The surface covered by this binder is a patch of loops flanked by helix residues. On the target, S22 and H23 sit at one edge, with A24 and D25 in the loop beside them. Y60, S62 and R63 lie on another helix, which runs into the loop from G64 to Y69. N93, E94, S95 and Y96 form a further loop. The patch is mixed: I65, W67 and Y60 offer greasy or aromatic surface, R63 and E94 carry opposite charges, and exposed backbone offers hydrogen bonds.

The target is a bacterial nuclear transport factor 2 family protein, possibly one domain of a longer chain: MATDAEIARIEAVLNEFHAAASHADEARYLALLSPEAVLLGTDGGERWAGEAYRSFIHSYFSRGIGWTYVPSQRSVELAADGRTAWFDERLENESYGACRGTGVLQVRDNEWKIEHYNLSVPIPNQIAEEVVSRIRETSESR

The binder is a nanobody, numbered sequentially along the chain shown. The first baseline was this sequence: DVQLQESGGGLVQAGGSLRLSCAASGSISRFQTMGWWRQAPGKEREFVARINSLGDTKLADSVKGRFTISIDSAENTLALQMNRLKPEDTAVYYCFAFGFKLYWGQGTQVTVSS

In silico complex, binder last:
């Protein structure tokens, strides 16, 4: 019962995280993050932490530019101490299609805050070799 | 690559209306956010309105109640209906779309005379 209540609170934070991004609502979004939160984007060069993360969000949301990831099939696991959690979720996005979100939350001042969010586009095994070839070509043409 | 083209700008008297359109190469349903910014002479660009892939809209306070943003699926265009125009609305209006990256149109001039 206490565990179910904490999972429900974590679920609410993650749902709010995606809703705030969809509305390009900067204050609502940033309130869910720890001060040193990390976002990993779908591009391998995209890692934003702390002030860089807040600046990245400001640069997009202040222009009214948000993104919409619709979550489903989320799994949440609590650490034994009940103060750290990790999750994975499926996401649907109009531009990228099927995505995966993973991350970590931690209790800070009796609130669950996002410490880490990793966003990725999974590659189906059937086309993995072709995709790798195409990625290598992009790196070589740099 | 994505090309955005605005149309519908022009000269209009204060109190009048204009409808701006933004056409994109390919289907606009693939974008996460589409919208409008504007830039008046000697001023910085400012947000006007956006619509997300769920149909949720947001407008700048200065245009709420006067402007409406929408998607015309039949025409594959983003639209901005501008009513009760004021001289302060005079600007170049830029369409934007966010998908894999941010795309901008070339802009269309709107001039509101008193």
């Amino acid at each position: 019962m206490a565990t179910d209540a904490e999972i429900a609170r974590i679920e609410a934070v993650l749902n709010e995280f995606h809703a705030a991004a969809s509305h390009a609502d900067e204050a609502r979004y940033l309130a869910l993050l720890s001060p040193e939160a990390v976002l990993l984007g779908t591009d391998g060069g995209e890692r934003w932490a702390g002030e860089a993360y807040r600046s990245f969000i400001h640069s997009y949301f202040s222009r009214g530019i948000g993104w919409t990831y619709v979550p489903s099939q989320r799994s949440v696991e609590l650490a034994a101490d009940g103060r750290t959690a990790w999750f994975d979720e499926r996401l649907e996005n109009e531009s990228y299609g099927a995505c995966r979100g993973t991350g970590v939350l931690q209790v800070r001042d009796n609130e669950w805050k996002i410490e880490h969010y990793n966003l990725s586009v999974p590659i189906p095994n059937q086309i993995a070799e072709e995709v790798v070839s195409r990625i290598r070509e992009t790196s070589e043409s740099r | 690559d994505v090309q955005l083209q605005e149309s519908g700008g022009g000269l209009v008297q204060a109190g009048g209306s204009l409808r701006l359109s933004c056409a994109a190469s390919g289907s606009i349903s693939r974008f996460q956010t589409m919208g409008w910014w504007r830039q008046a002479p000697g001023k910085e660009r400012e947000f006007v309105a956006r619509i997300n892939s769920l149909g949720d809209t947001k407008l700048a306070d200065s245009v709420k109640g006067r402007f409406t943003i929408s998607i015309d699926s039949a025409e594959n265009t983003l639209a901005l209906q501008m009513n009760r125009l004021k001289p302060e609305d005079t600007a170049v209006y830029y369409c934007f779309a966010f998908g894999f990256k941010l795309y901008w149109g070339q802009g269309t001039q709107v001039t509101v005379s008193s």

Everything below, structures and outcomes alike, was computed from predicted models of the interface, not measured. Each design changed the current baseline, and its mutations were kept only if it replaced that baseline.

The first design carried F96R. F96, in CDR3, packed against the target's I65. The mutation was strongly disfavored by the calculation, and the baseline stayed. R96 had no confidently predicted placement, so no new contacts can be read. A likely reason is that a charged side chain is a poor replacement for a hydrophobic ring beside isoleucine.

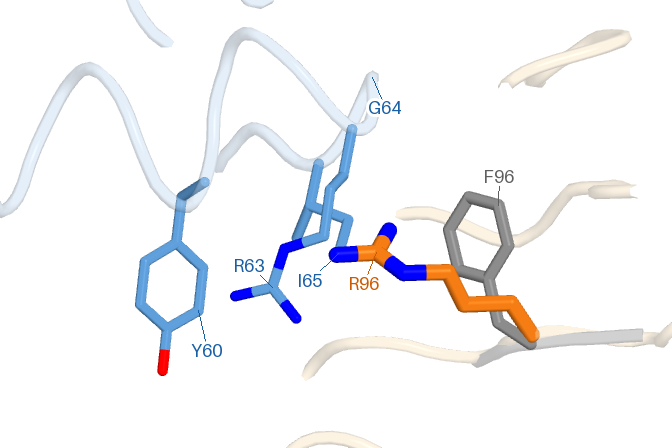
F96R laid onto the earlier design's pose, with the old side chain in gray, the new one in orange and the target's Y60, R63, G64 and I65 in blue. These views use one predicted model apiece and draw its polar contacts as dashes; the description keeps to bonds found in a majority of the models.

The next design tested L54T. L54, in CDR2, lay against T68 of the target. Predicted affinity fell, and L54 was retained. T54 made only slight contact with S22 and T68. Threonine is smaller and more polar than leucine, which probably cost some of the packing at T68.

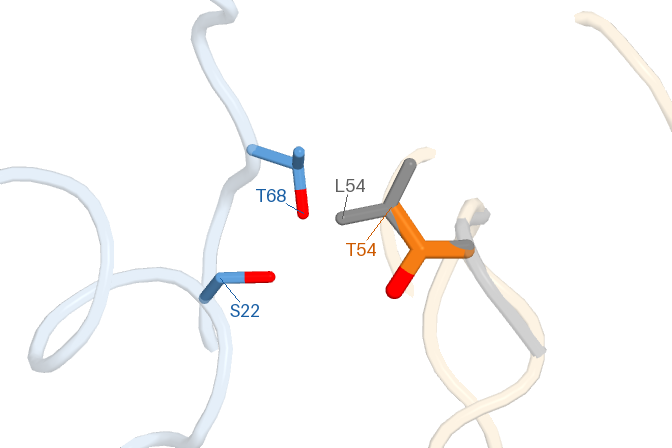
L54T beside the target's S22 and T68.

R30K+F100D paired a CDR1 mutation with one in CDR3. The backbone of R30 hydrogen-bonded to S95, while the ring of F100 packed on S95 and Y96. The pair was less likely to bind, by the model, and was dropped. Neither new side chain was placed with confidence. The loss may reflect a negative charge replacing an aromatic ring at 100, but the two mutations were not separated.

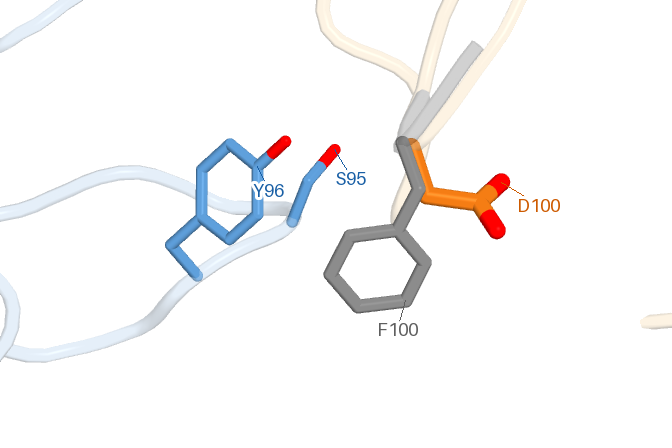
F100D near the target's S95 and Y96.

Two CDR2 residues changed in L54R+D56S. L54 packed on T68, and D56 both hydrogen-bonded to H23 and packed against it. This design underperformed badly in silico, leaving the baseline unchanged. The model was unsure where either new side chain sat. Serine is shorter than aspartate and uncharged, so the link to H23 may have been weakened, though R54 could equally be responsible.

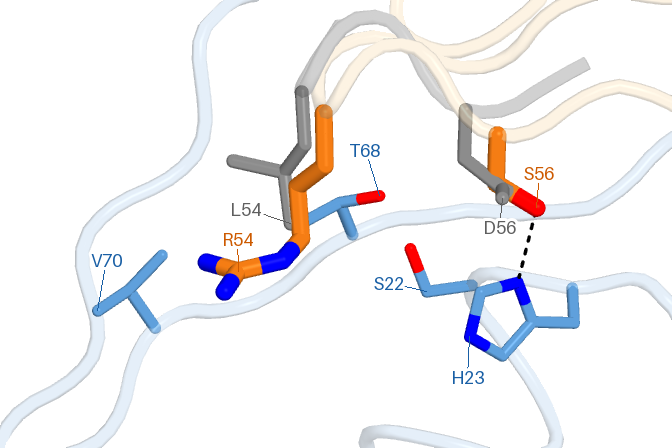
L54R and D56S with the target's S22, H23, T68 and V70.

In CDR1, T33Q replaced a short polar side chain with a longer one. T33 had hydrogen-bonded to the backbone of G66. The design was predicted to bind more weakly, so T33 remained. Yet Q33 kept that hydrogen bond, added one to the backbone of G64, and packed on I65. Elsewhere, the binder's R50 lost its packing on G64. The contacts do not explain the drop.

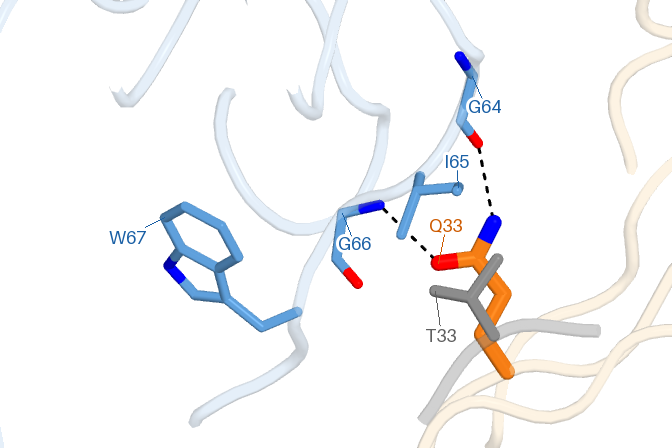
T33Q among the target's G64, I65, G66 and W67.

N52Y+F96Y placed a tyrosine in CDR2 and another in CDR3. N52 hydrogen-bonded to S22 through both its side chain and its backbone, and F96 packed on I65. Predicted affinity fell steeply, and neither mutation was kept. No reliable position emerged for either tyrosine. At 52, the much larger ring may have been hard to fit where a compact amide had sat, but the pair leaves the blame shared.

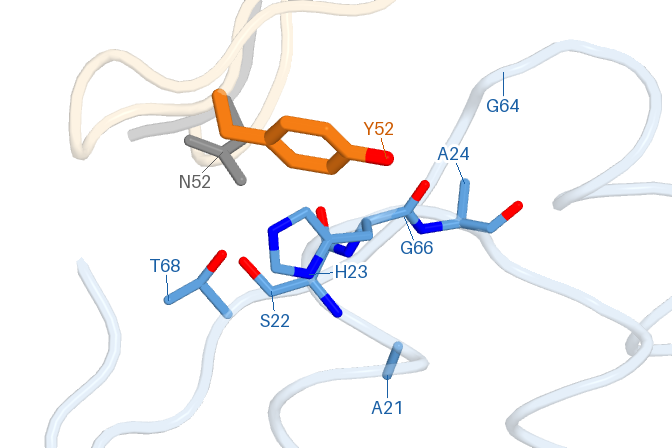
N52Y laid onto the earlier design's pose, with the target's A21, S22, H23, A24, G64, G66 and T68.

F31V trimmed an aromatic residue in CDR1 that had only light contact with E94 and S95. It was disfavored by the calculation, and F31 stayed. V31 touched E94 just as lightly. Around it, R30 gained packing on S95, Q32 a hydrogen bond to S95, and R50 one to the backbone of S22. Against that, T33 lost its hydrogen bond to G66 and F98 its packing on W67. The smaller side chain may have let the neighboring loops shift, with losses outweighing gains.

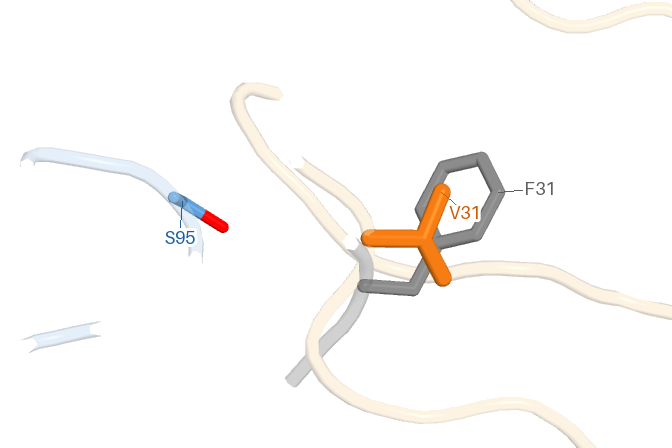
F31V close to the target's S95.

F96I+F98Y altered two CDR3 aromatics together. F96 packed on I65, while F98 covered Y60, I65 and W67. By the model, this design was much less likely to bind, and both phenylalanines were retained. Neither replacement had a trustworthy pose. Isoleucine is still hydrophobic but lacks the ring, which may have mattered at 96; the design cannot show which mutation did the harm.

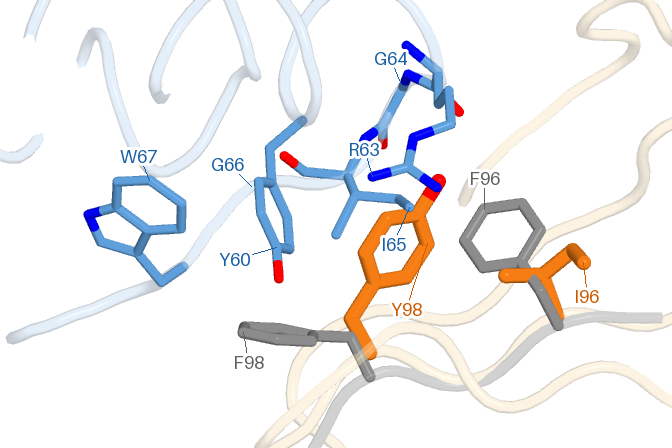
F96I and F98Y laid onto the earlier design's pose, with the target's Y60, R63, G64, I65, G66 and W67.

S29G+G99P changed two residues at the rim, one in CDR1 and one in CDR3. S29 made slight contact with E94, and G99 with S95. Despite those small roles, the pair was predicted to bind far more weakly, and the baseline held. Neither new residue was confidently positioned. Proline is much more rigid than glycine and may have disturbed the CDR3 loop, although S29G was not tested apart from it.

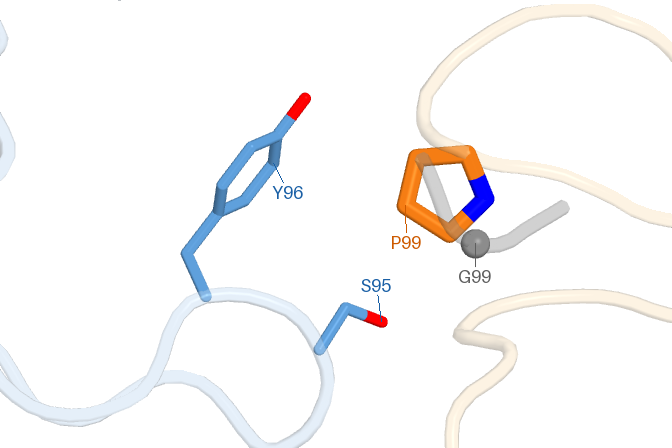
G99P near the target's S95 and Y96.

N52Y+S53Y put two tyrosines side by side in CDR2. N52 held S22 through its two hydrogen bonds, and S53 only grazed T68 and E94. The calculation put this design far below the baseline, which again stayed. Neither ring could be placed with confidence. Two bulky side chains in place of two small polar ones may have crowded the CDR2 contact, with their separate effects unknown.

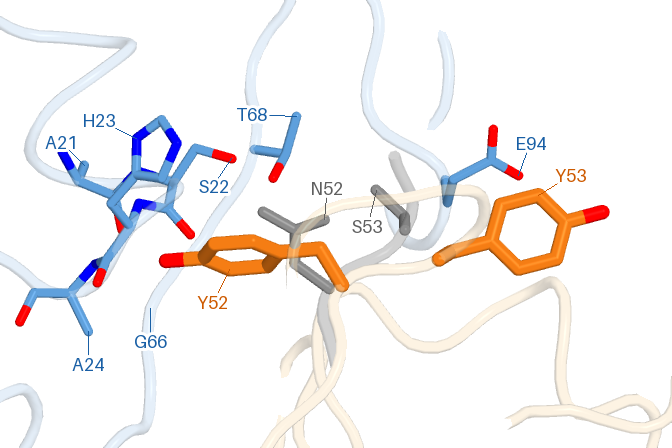
N52Y and S53Y laid onto the earlier design's pose, with the target's A21, S22, H23, A24, G66, T68 and E94.

F98L+G99K returned to CDR3. F98 packed on Y60, I65 and W67, and G99 had little contact beyond a light touch on S95. This design outperformed the baseline in silico, so L98 and K99 were carried forward. L98 packed on I65 alone, and K99 still only brushed S95. Q32 lost its hydrogen bond to the backbone of T68, and D56 its packing on H23. With fewer listed contacts, the gain is unexplained, and neither mutation can claim it.

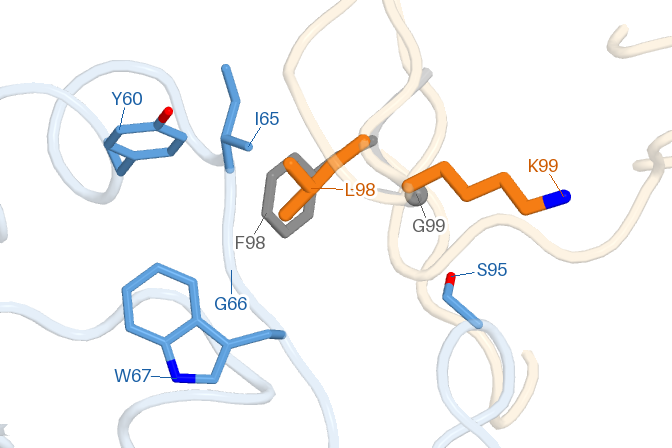
F98L and G99K with the target's Y60, I65, G66, W67 and S95.

On that new baseline, L98A+F100H changed two packing residues. L98 lay against I65, and F100 against S95 and Y96. Predicted affinity dropped sharply, and both mutations were discarded. The model gave no dependable placement for A98 or H100. Alanine offers much less hydrophobic surface than leucine, a plausible part of the loss, but H100 may also have contributed.

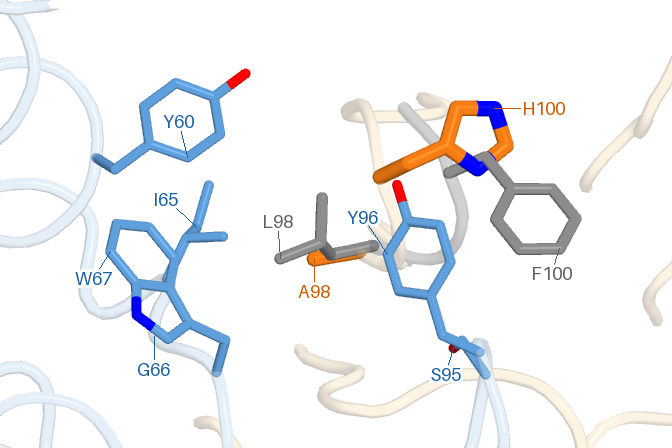
L98A and F100H laid onto the earlier design's pose, with the target's Y60, I65, G66, W67, S95 and Y96.

R50H was a single mutation in CDR2. The side chain of R50 hydrogen-bonded to the backbone of H23 and packed on G64. The design was predicted to bind more tightly, and H50 joined L98 and K99 in the baseline. H50 packed on H23 and hydrogen-bonded to the backbone of G64. Q32 gained packing on N93, W37 on I65, and K58 a hydrogen bond to the backbone of H23; N52 lost its side-chain bond to S22. The shorter, aromatic histidine may simply suit the space beside H23 better.

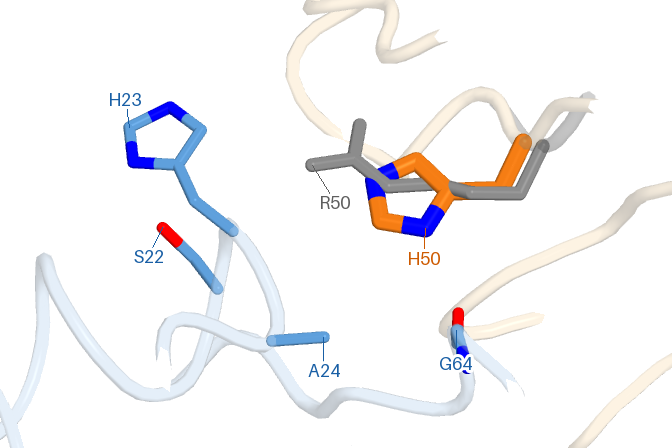
R50H among the target's S22, H23, A24 and G64.

K99P then tested proline alone at a position where K99 made light contact with S95 and Y96. It was heavily disfavored by the calculation, and K99 stayed. The backbone of P99 even formed a hydrogen bond to S95, so a lost contact at this residue is not the explanation. Proline's restricted backbone may have forced CDR3 into a less favorable shape.

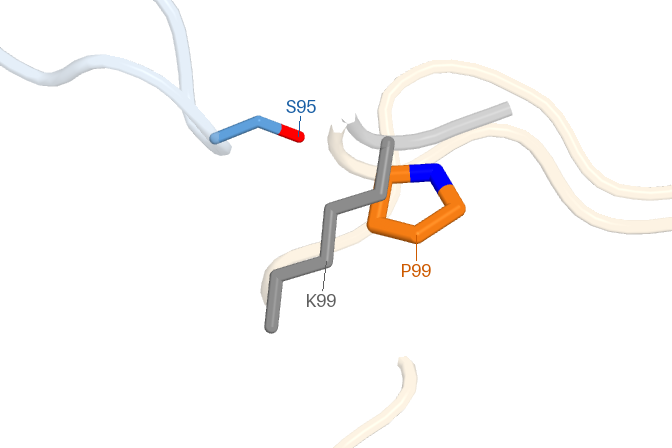
K99P beside the target's S95.

L98Y+F100M changed the two CDR3 residues flanking K99. L98 packed on I65 and W67, and F100 on S95 and Y96. The model rated this design more likely to bind, and it became the baseline. Y98 packed on Y60 and I65, while M100 kept the contacts with S95 and Y96. Q32 regained its hydrogen bond to the backbone of T68 but lost packing on N93. Tyrosine's aromatic ring may suit Y60, and methionine is still hydrophobic, but the credit belongs to the pair.

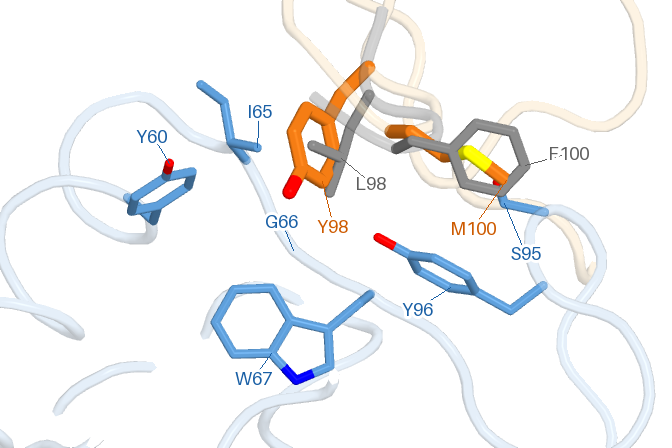
L98Y and F100M with the target's Y60, I65, G66, W67, S95 and Y96.

The overall best was therefore the starting nanobody with R50H, F98Y, G99K and F100M, predicted to bind far better than the start: DVQLQESGGGLVQAGGSLRLSCAASGSISRFQTMGWWRQAPGKEREFVAHINSLGDTKLADSVKGRFTISIDSAENTLALQMNRLKPEDTAVYYCFAYKMKLYWGQGTQVTVSS

Its modelled interface was confident. R30 also formed a salt bridge with E94, and K58 hydrogen-bonded to the backbone of H23 and A24.

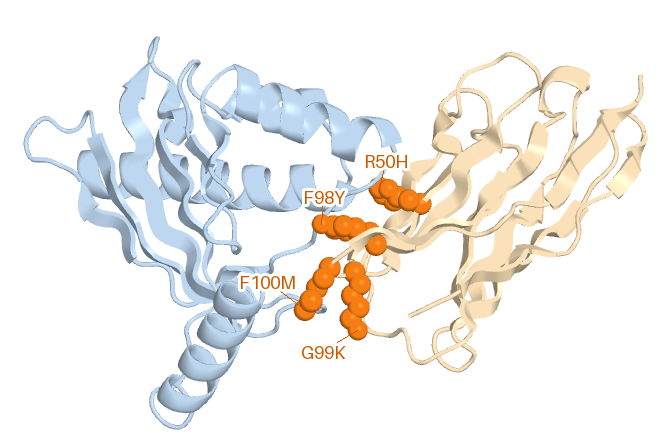
The whole final complex, with the target in pale blue, the binder in pale orange and the side chains that differ from the start as orange spheres.

Overall, the predictions favor a hydrophobic CDR3 against I65, Y60 and the S95–Y96 edge. F96 is the firmest point: arginine there was strongly disfavored on its own, and tyrosine and isoleucine failed within pairs. Position 98 seems to want a sizeable hydrophobic or aromatic side chain; leucine and tyrosine both appeared in improved designs, though tyrosine also appeared in a poor one alongside F96I. At 100, phenylalanine and methionine were compatible with good predictions, while aspartate and histidine appeared only in weaker pairs. Lysine was accepted at 99, but proline is best avoided there.

Around H23 and S22, the predictions favor compact, polar CDR2 residues: histidine over arginine at 50, asparagine at 52, and probably aspartate at 56. Tyrosine at 52 failed in both pairs that included it. L54 is worth keeping against T68, since threonine was worse alone. In CDR1, T33 and F31 were each preferred to the one alternative tried, and R30 is worth keeping for its charge opposite E94, though its only replacement was tested in a pair. New contacts alone are a poor guide: glutamine at 33 and proline at 99 both gained hydrogen bonds and still lost predicted affinity.